User: A tyrosine near the C-terminus, with a broad ring for a binder to lean against, marks one end of a helical site on an archaeal DUF438 domain-containing protein.

The target is: MEEVKQIQNIIDELNQRPIKEYKKMKIEEISRELRDVMEFEQKSFQKIEELEKKGINPDLTKYAKIVCKNTTEREIAEIQEVYLTKIDKEYLNSK

The starting minibinder is: MKKKKVKFSKKERKRLKRIADGLRKLSKKEGASYEELASDLIEAYESRKGVEFDDEDLEIFFEN

Structure prediction before any mutation:
């Protein structure tokens, strides 16, 4: 079934997202990474919801939503921690 | 999708001012556009929280 395959592809993409060294990035790169992860989450979640409305395997769509949220929230939290830490260090260093 | 205007407490506004100040200095140090970085940070916050900064809070990040 094409819809089931699309959800499985989304889950695979979420599970295969690369590990990145945000601490080594310049602030502009970190900002772009944050935006990219948030856009990816939004697109993935919207696609899962569209497929859910077609009434395909509800256990699979429920699982896909959980994977989507857990994966991207972990990435966003890591990016935000690095981002705010760099900002705080600069604020404190220039007091 | 309809966003709500957020009202920040006095503590929260103080933290936002500290973040804005640190970002201004960091962007200058790295040769980056402060305005673009501040806009991206605000948009990320608004999107995650489903809210919208009012004009007073936007002024924290954009000096006028």
């Amino acid at each position: 079934m094409e819809e089931v395959k699309q959800i499985q592809n989304i889950i695979d993409e979420l599970n295969q997202r690369p590990i990145k060294e945000y601490k080594k990035m310049k602030i502009e790169e970190i900002s772009r990474e944050l935006r990219d992860v948030m856009e990816f989450e939004q697109k993935s979640f919207q696609k899962i919801e569209e497929l859910e409305k077609k009434g395909i395997n509800p256990d699979l769509t429920k699982y896909a939503k959980i994977v989507c949220k857990n994966t991207t929230e972990r990435e966003i939290a890591e990016i935000q921690e690095v981002y705010l830490t760099k900002i705080d260090k600069e604020y404190l260093n220039s007091k | 999708m309809k966003k709500k205007k957020v009202k920040f407490s006095k503590k929260e506004r103080k933290r936002l001012k500290r973040i804005a100040d640190g970002l201004r200095k960091l962007s200058k140090k790295e040769g980056a556009s402060y305005e673009e970085l501040a806009s991206d940070l605000i948009e990320a916050y608004e999107s995650r929280k489903g809210v919208e900064f009012d004009d007073e809070d936007l002024e924290i990040f954009f000096e006028n």

How do they meet?

Model: All structures and binding effects here are computed predictions, not experimental observations. The binder's first helix runs past that tyrosine, the target's Tyr91, and neighbouring Ile87. Its second helix crosses the target's Ser31, Arg35, Met38 and Gln80.

User: What does the binder mutation pair Asp40→Asn/Asp57→Glu do?

Model: It gives a predicted gain and becomes the current lead. Binder residue 40 gives up its salt bridge with the target's Arg35 but now hydrogen-bonds to the backbone of target Ser31 as well as its side chain. An amide can donate hydrogen bonds, which may explain this. Binder residue 57 has no lasting contact either way, though its effect isn't isolated.

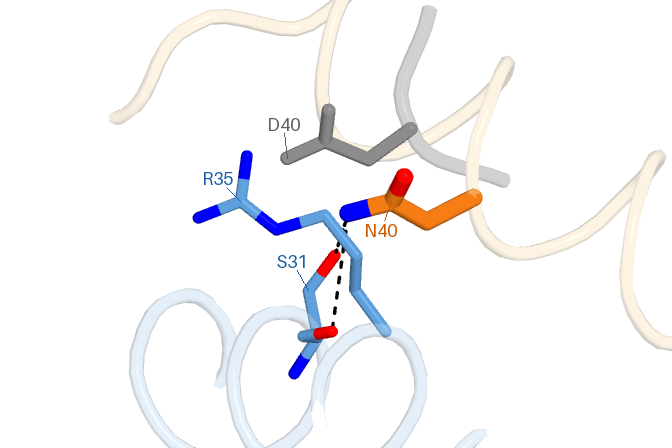
Asp40→Asn beside target Ser31 and Arg35, with the old side chain gray, the new one orange and target residues blue. In every panel, a dashed line is a polar contact in that particular model; some don't hold up in repeat predictions, and the text doesn't count them.

User: What about Leu23→Trp/Leu26→Asn?

Model: A large predicted loss, with no reliable binding arrangement. In the current lead, both leucines rest against the target's Ile87, and Leu26 also reaches target Ile27, Lys86 and Glu90. Added bulk at one position or polarity at the other could disrupt this hydrophobic cluster.

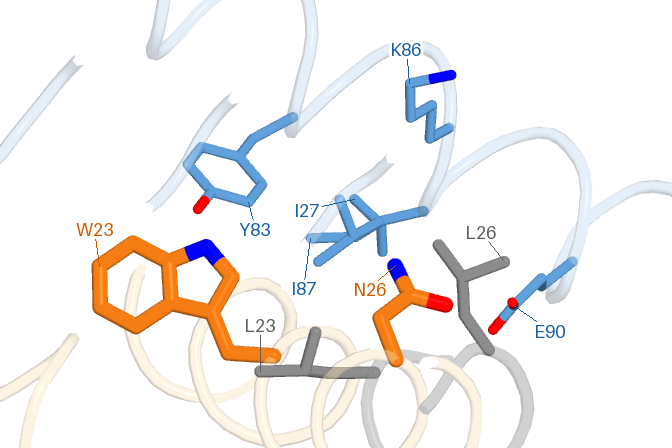
Leu23→Trp/Leu26→Asn with target Ile27, Tyr83, Lys86, Ile87 and Glu90.

User: And Arg18→Thr/Glu30→Lys/Ala32→Gly?

Model: This candidate is expected to reduce affinity. Binder Thr18 still meets target Tyr91, and binder Arg15 takes over the salt bridge to target Asp88. However, binder residue 30 loses its hydrogen bond to the backbone of target Ile27, and it and Gly32 only graze target Glu28. That end of the interface probably loosens.

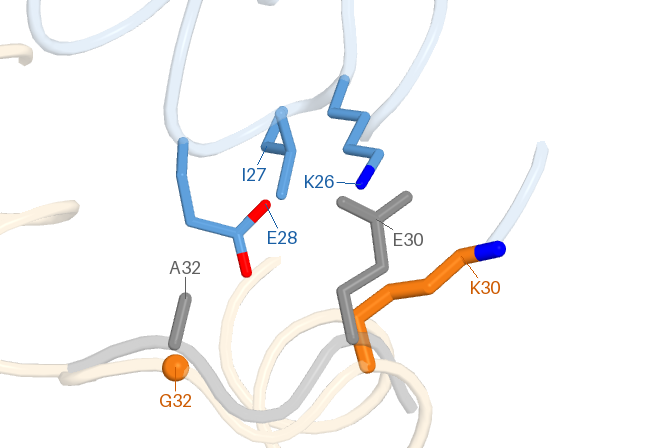
Glu30→Lys/Ala32→Gly near target Lys26, Ile27 and Glu28.

User: How does Arg18→Ala/Leu41→Phe fare?

Model: It is predicted to be severely damaging. Binder Ala18 reaches neither Asp88 nor Tyr91 on the target, and binder Asp21 also leaves that ring. Phe41 keeps the leucine's contacts with target Tyr83 and Leu84, so the lost grip around Tyr91 is the more visible suspect.

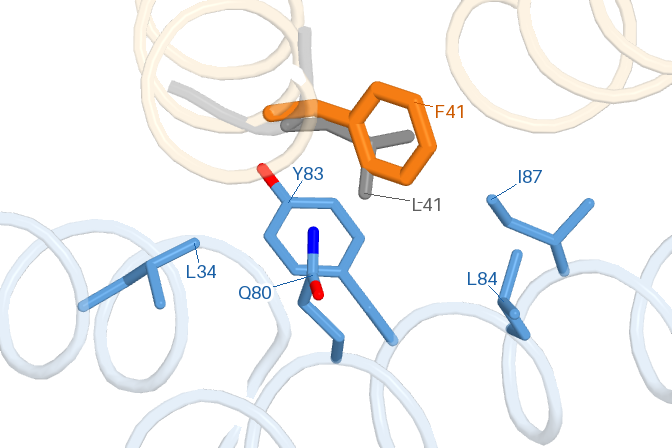
Leu41→Phe among target Leu34, Gln80, Tyr83, Leu84 and Ile87.

User: What happens with Arg18→Ile/Lys28→Glu/Ala44→Gly?

Model: The trio is predicted to be advantageous and replaces the current lead. Binder Ile18 holds the contact with target Tyr91 while binder Arg15 pairs with target Asp88. Gly44 only brushes target Leu34 and Met38, which alanine leaned on, but binder Leu41 gains a backbone hydrogen bond to target Gln80 while leaving Leu84. Glycine may let the helix settle closer. Binder residue 28 makes no stable contact, and no mutation can be credited alone.

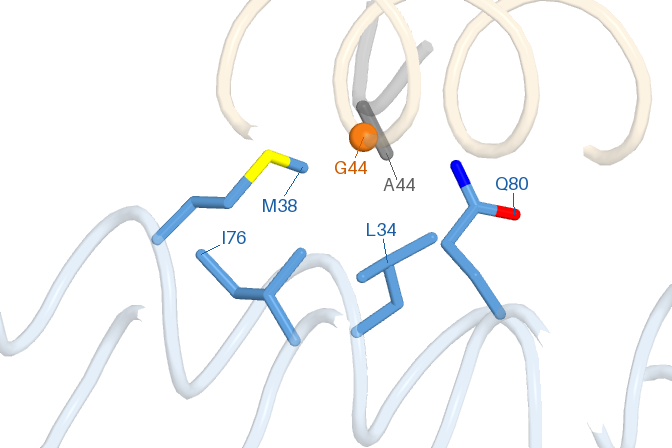
Ala44→Gly facing target Leu34, Met38, Ile76 and Gln80.

User: From there, what does Leu26→Tyr/Leu37→Val/Ser47→Asn do?

Model: Affinity is expected to fall sharply. Binder Tyr26 loses target Ile87, and the shorter Val37 slips from target Ile27 to Ser31, while binder residue 47 remains peripheral. Losing these hydrophobic pairings plausibly outweighs the contacts gained elsewhere.

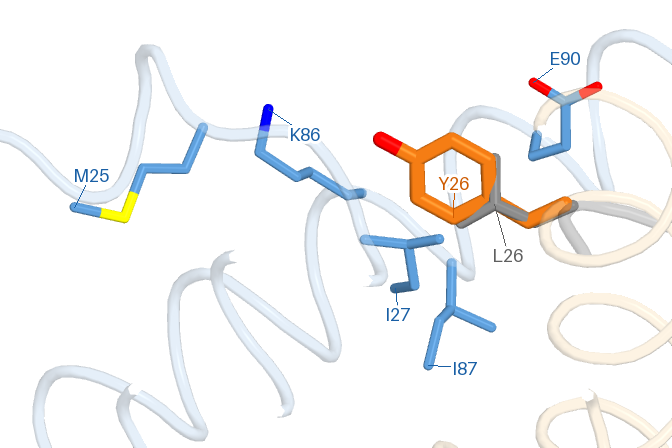
Leu26→Tyr with target Ile27, Lys86, Ile87 and Glu90.

User: And Lys25→Ile/Tyr34→Lys?

Model: The pair brings a large predicted loss. Binder Lys25 hydrogen-bonds to target Ser94, which isoleucine's side chain cannot do. Binder residue 34 has no persistent target contact in either form, so any harm there may involve the binder's own fold.

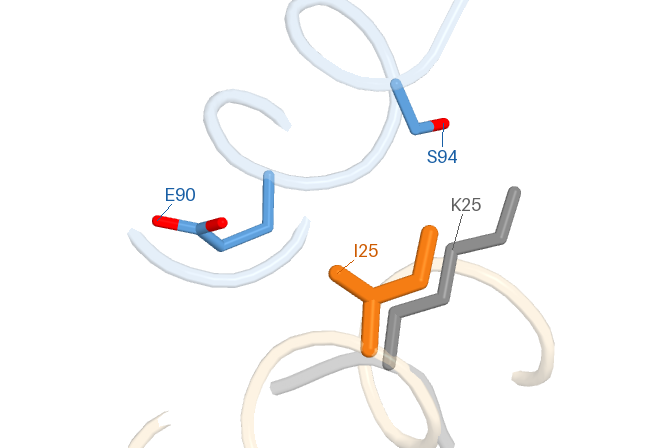
Lys25→Ile beside target Glu90 and Ser94.

User: What about Ile18→Leu/Leu41→Ile?

Model: These swaps are predicted to be highly damaging. Binder residue 41 keeps its partners, target Gln80 and Tyr83, but the first helix's contacts rearrange. Hydrogen bonds replace its packing against target Tyr91, binder Arg15 loses target Asp88, and binder Ile19 loses target Ile87. Side-chain shape seems to matter even between isomers.

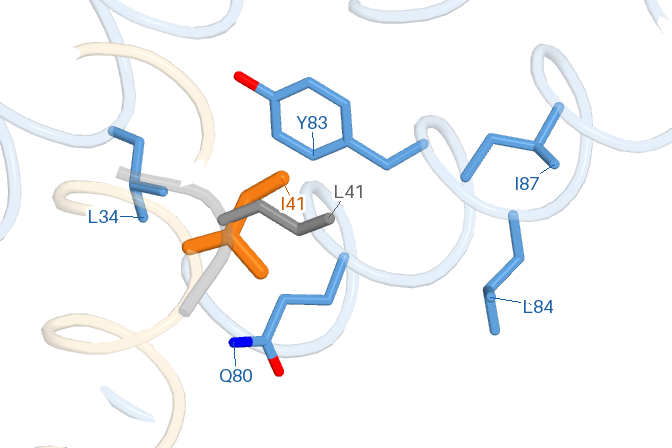
Leu41→Ile among target Leu34, Gln80, Tyr83, Leu84 and Ile87.

User: How does Gly22→Ala/Lys25→Pro/Gly44→Met compare?

Model: It is expected to reduce affinity greatly. Binder Ala22 adds packing against target Ile87, Glu90 and Tyr91, and Met44 against Leu34, Ile76 and Gln80. Yet Pro25 loses target Ser94, and binder Leu41's backbone bond to Gln80 disappears. Proline may distort the first helix, while methionine may prop the second away.

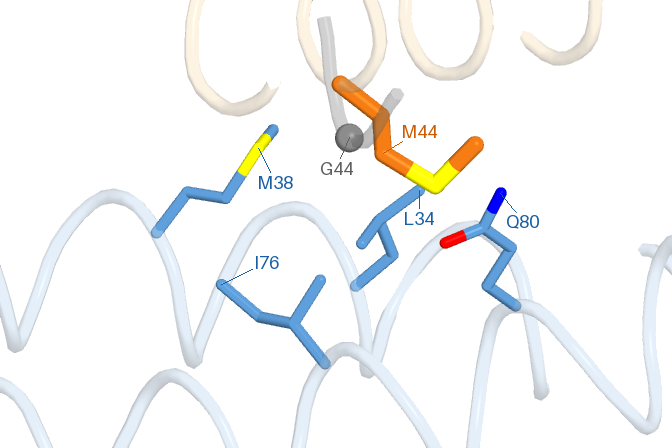
Gly44→Met facing target Leu34, Met38, Ile76 and Gln80.

User: What does Glu30→Ala/Ser47→Asp do?

Model: The result is a steep predicted loss, and the binder can't be placed reliably. Alanine lacks the carboxylate with which binder Glu30 accepts a hydrogen bond from the backbone of target Ile27. Binder Asp47 would also bring negative charge near target Glu41. Either could be responsible.

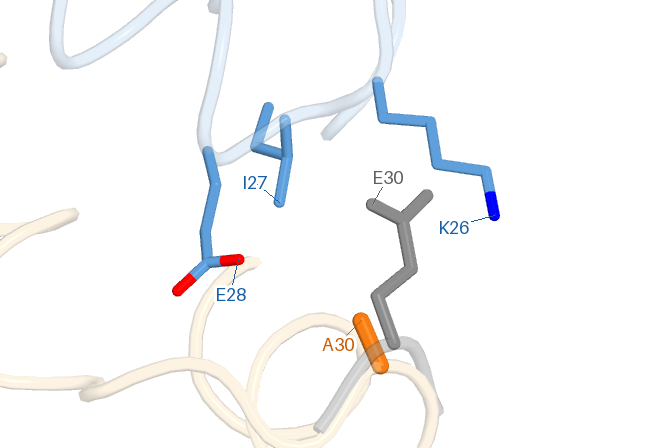
Glu30→Ala laid onto the current lead's pose, near target Lys26, Ile27 and Glu28.

User: And Leu23→Ile/Glu43→Gln/Tyr45→Phe?

Model: This is predicted to be damaging. Binder Ile23 still meets target Ile87, and Phe45 gains packing with target Gln80 and Leu84. Neutral Gln43 stays against target Met38 but loses the salt bridge to Arg35, the likeliest visible cost.

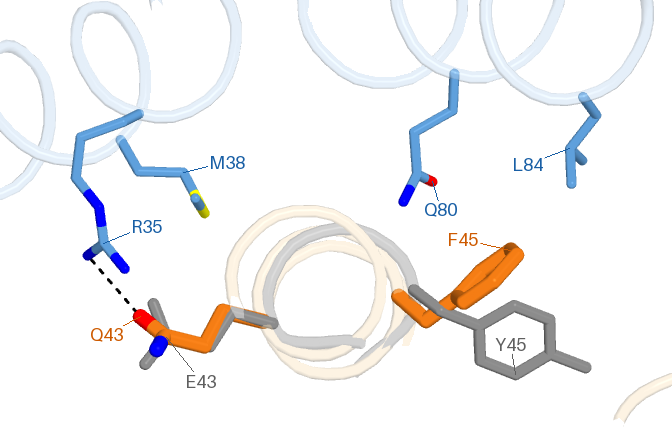
Glu43→Gln/Tyr45→Phe with target Arg35, Met38, Gln80 and Leu84.

User: How about Gly44→Tyr/Arg48→Val?

Model: Together they give a predicted loss. Binder Tyr44 lies against target Leu34, Met38, Ile76 and Gln80, and Val48 trades target Ala77 for Met38 and Ile76. Meanwhile, binder Asn40's bond to the target Ser31 backbone and binder Leu41's bond to Gln80 vanish. As with methionine, bulk at 44 may hold the helix off.

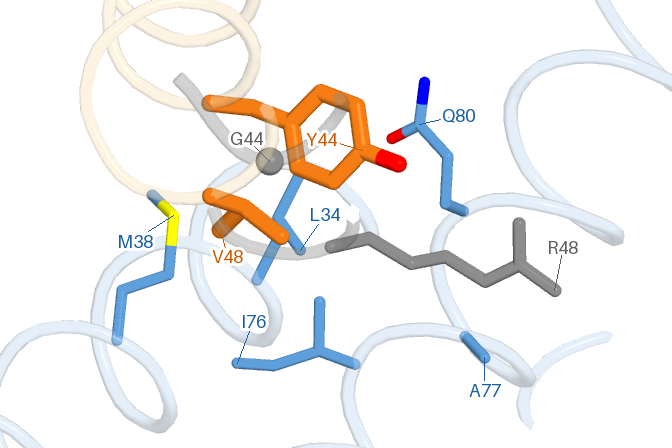
Gly44→Tyr/Arg48→Val with target Leu34, Met38, Ile76, Ala77 and Gln80.

User: What happens with Leu23→Asn/Ser33→Gly?

Model: Predicted affinity drops steeply, and no dependable complex emerges. Asparagine would put a polar group where binder Leu23 covers the target's hydrophobic Ile87. Binder Ser33 has no lasting target contact, although glycine could make its loop more flexible.

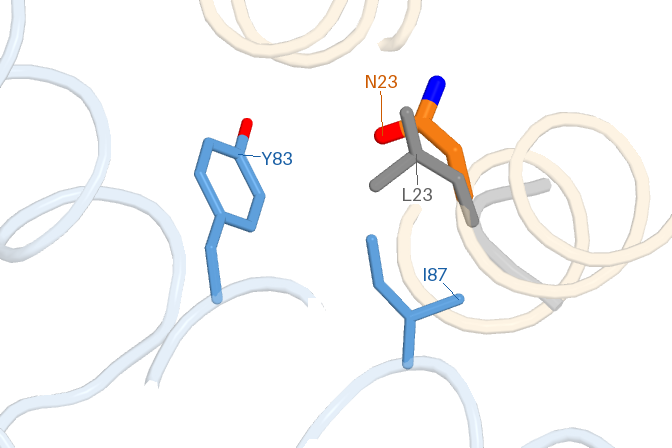
Leu23→Asn laid onto the current lead's pose, beside target Tyr83 and Ile87.

User: And Ala32→Leu/Leu41→Gln?

Model: This candidate is predicted to be very damaging, with its placement left uncertain. Binder Leu41 rests against target Tyr83, a setting that probably suits glutamine poorly. Leucine at 32 might also crowd target Glu28, which the binder's alanine touches.

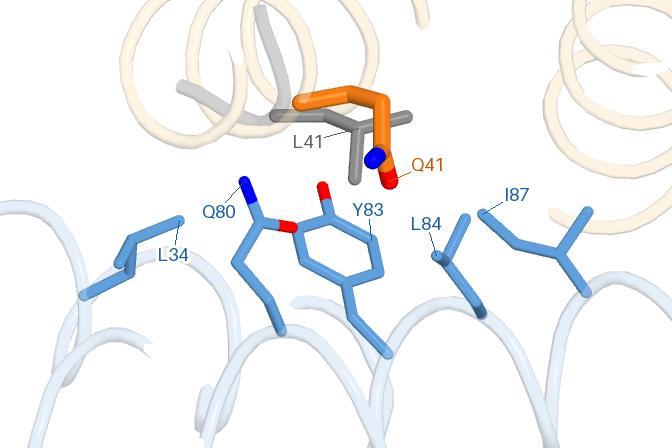
Leu41→Gln laid onto the current lead's pose, among target Leu34, Gln80, Tyr83, Leu84 and Ile87.

User: What does Lys25→Phe/Asn40→Asp do?

Model: It causes a large predicted loss. Binder Asp40 regains its salt bridge with target Arg35 but loses the bond to Ser31's backbone. Phe25 leaves target Ser94 for Glu90 and Tyr91, perhaps displacing binder Ile18, which loses that ring. Binder Arg15's salt bridge to target Asp88 also breaks.

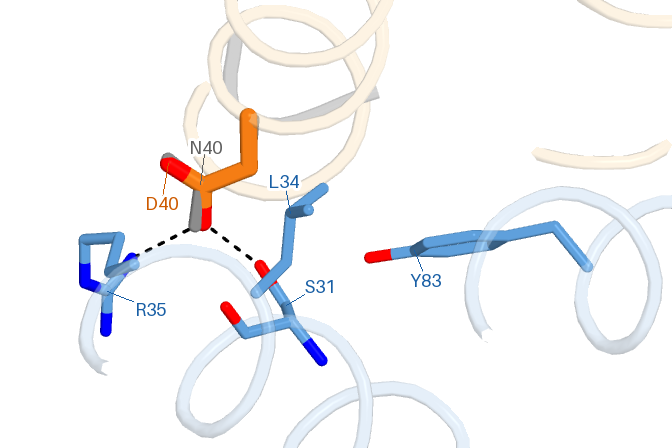
Asn40→Asp with target Ser31, Leu34, Arg35 and Tyr83.

User: How does Glu43→Asp/Arg48→Leu fare?

Model: It is expected to enhance affinity and becomes the current lead. Binder Asp43 preserves both the salt bridge to target Arg35 and the contact with Met38. Leu48 lies against target Ile76, Ala77 and Gln80, where arginine meets only Ala77. That broader hydrophobic fit is a plausible cause, though neither mutation is isolated.

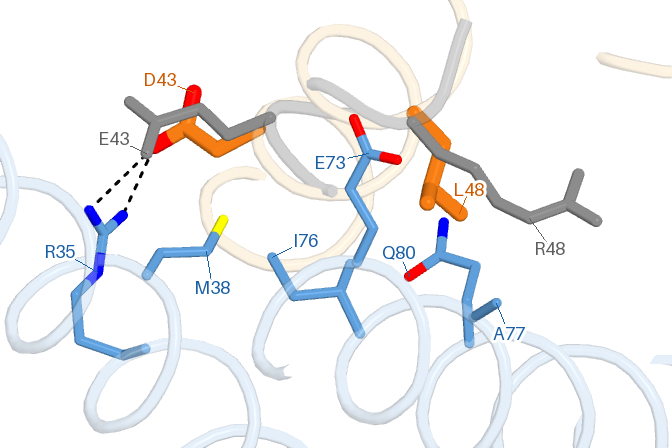
Glu43→Asp/Arg48→Leu with target Arg35, Met38, Glu73, Ile76, Ala77 and Gln80.

User: Which design is best overall?

Model: That one, with a large predicted gain over the start and a confidently modelled interface. It carries Arg18→Ile/Lys28→Glu/Asp40→Asn/Glu43→Asp/Ala44→Gly/Arg48→Leu/Asp57→Glu.

Its sequence is: MKKKKVKFSKKERKRLKIIADGLRKLSEKEGASYEELASNLIDGYESLKGVEFDDEELEIFFEN

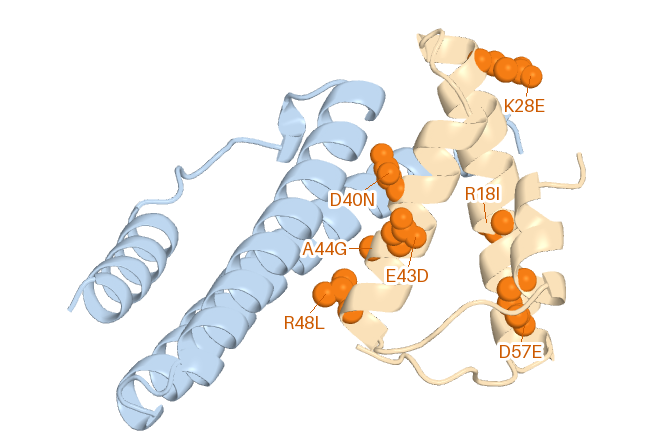
The final complex, with the target pale blue, the binder pale orange and side chains that differ from the start as orange spheres.

User: So what does this target want from a binder?

Model: The predictions favor aliphatic side chains of particular shapes, though the mutations come in groups, so each preference is an inference. On the binder's first helix, that means Ile18 against target Tyr91, and Ile19, Leu23 and Leu26 around target Ile87. On the second, it means Leu37 against target Ile27, Leu41 against Tyr83, and Leu48 over Ile76 and Ala77.

They also favor specific polar partners: binder Arg15 for target Asp88, Lys25 for Ser94, Glu30 for the Ile27 backbone, Asn40 for Ser31 and an acidic residue at 43 for Arg35.

They weigh against polar or aromatic replacements for the binder's leucines at 23, 26 and 41, against removing those polar partners, and against bulk at binder position 44, where added packing comes with lost backbone hydrogen bonds.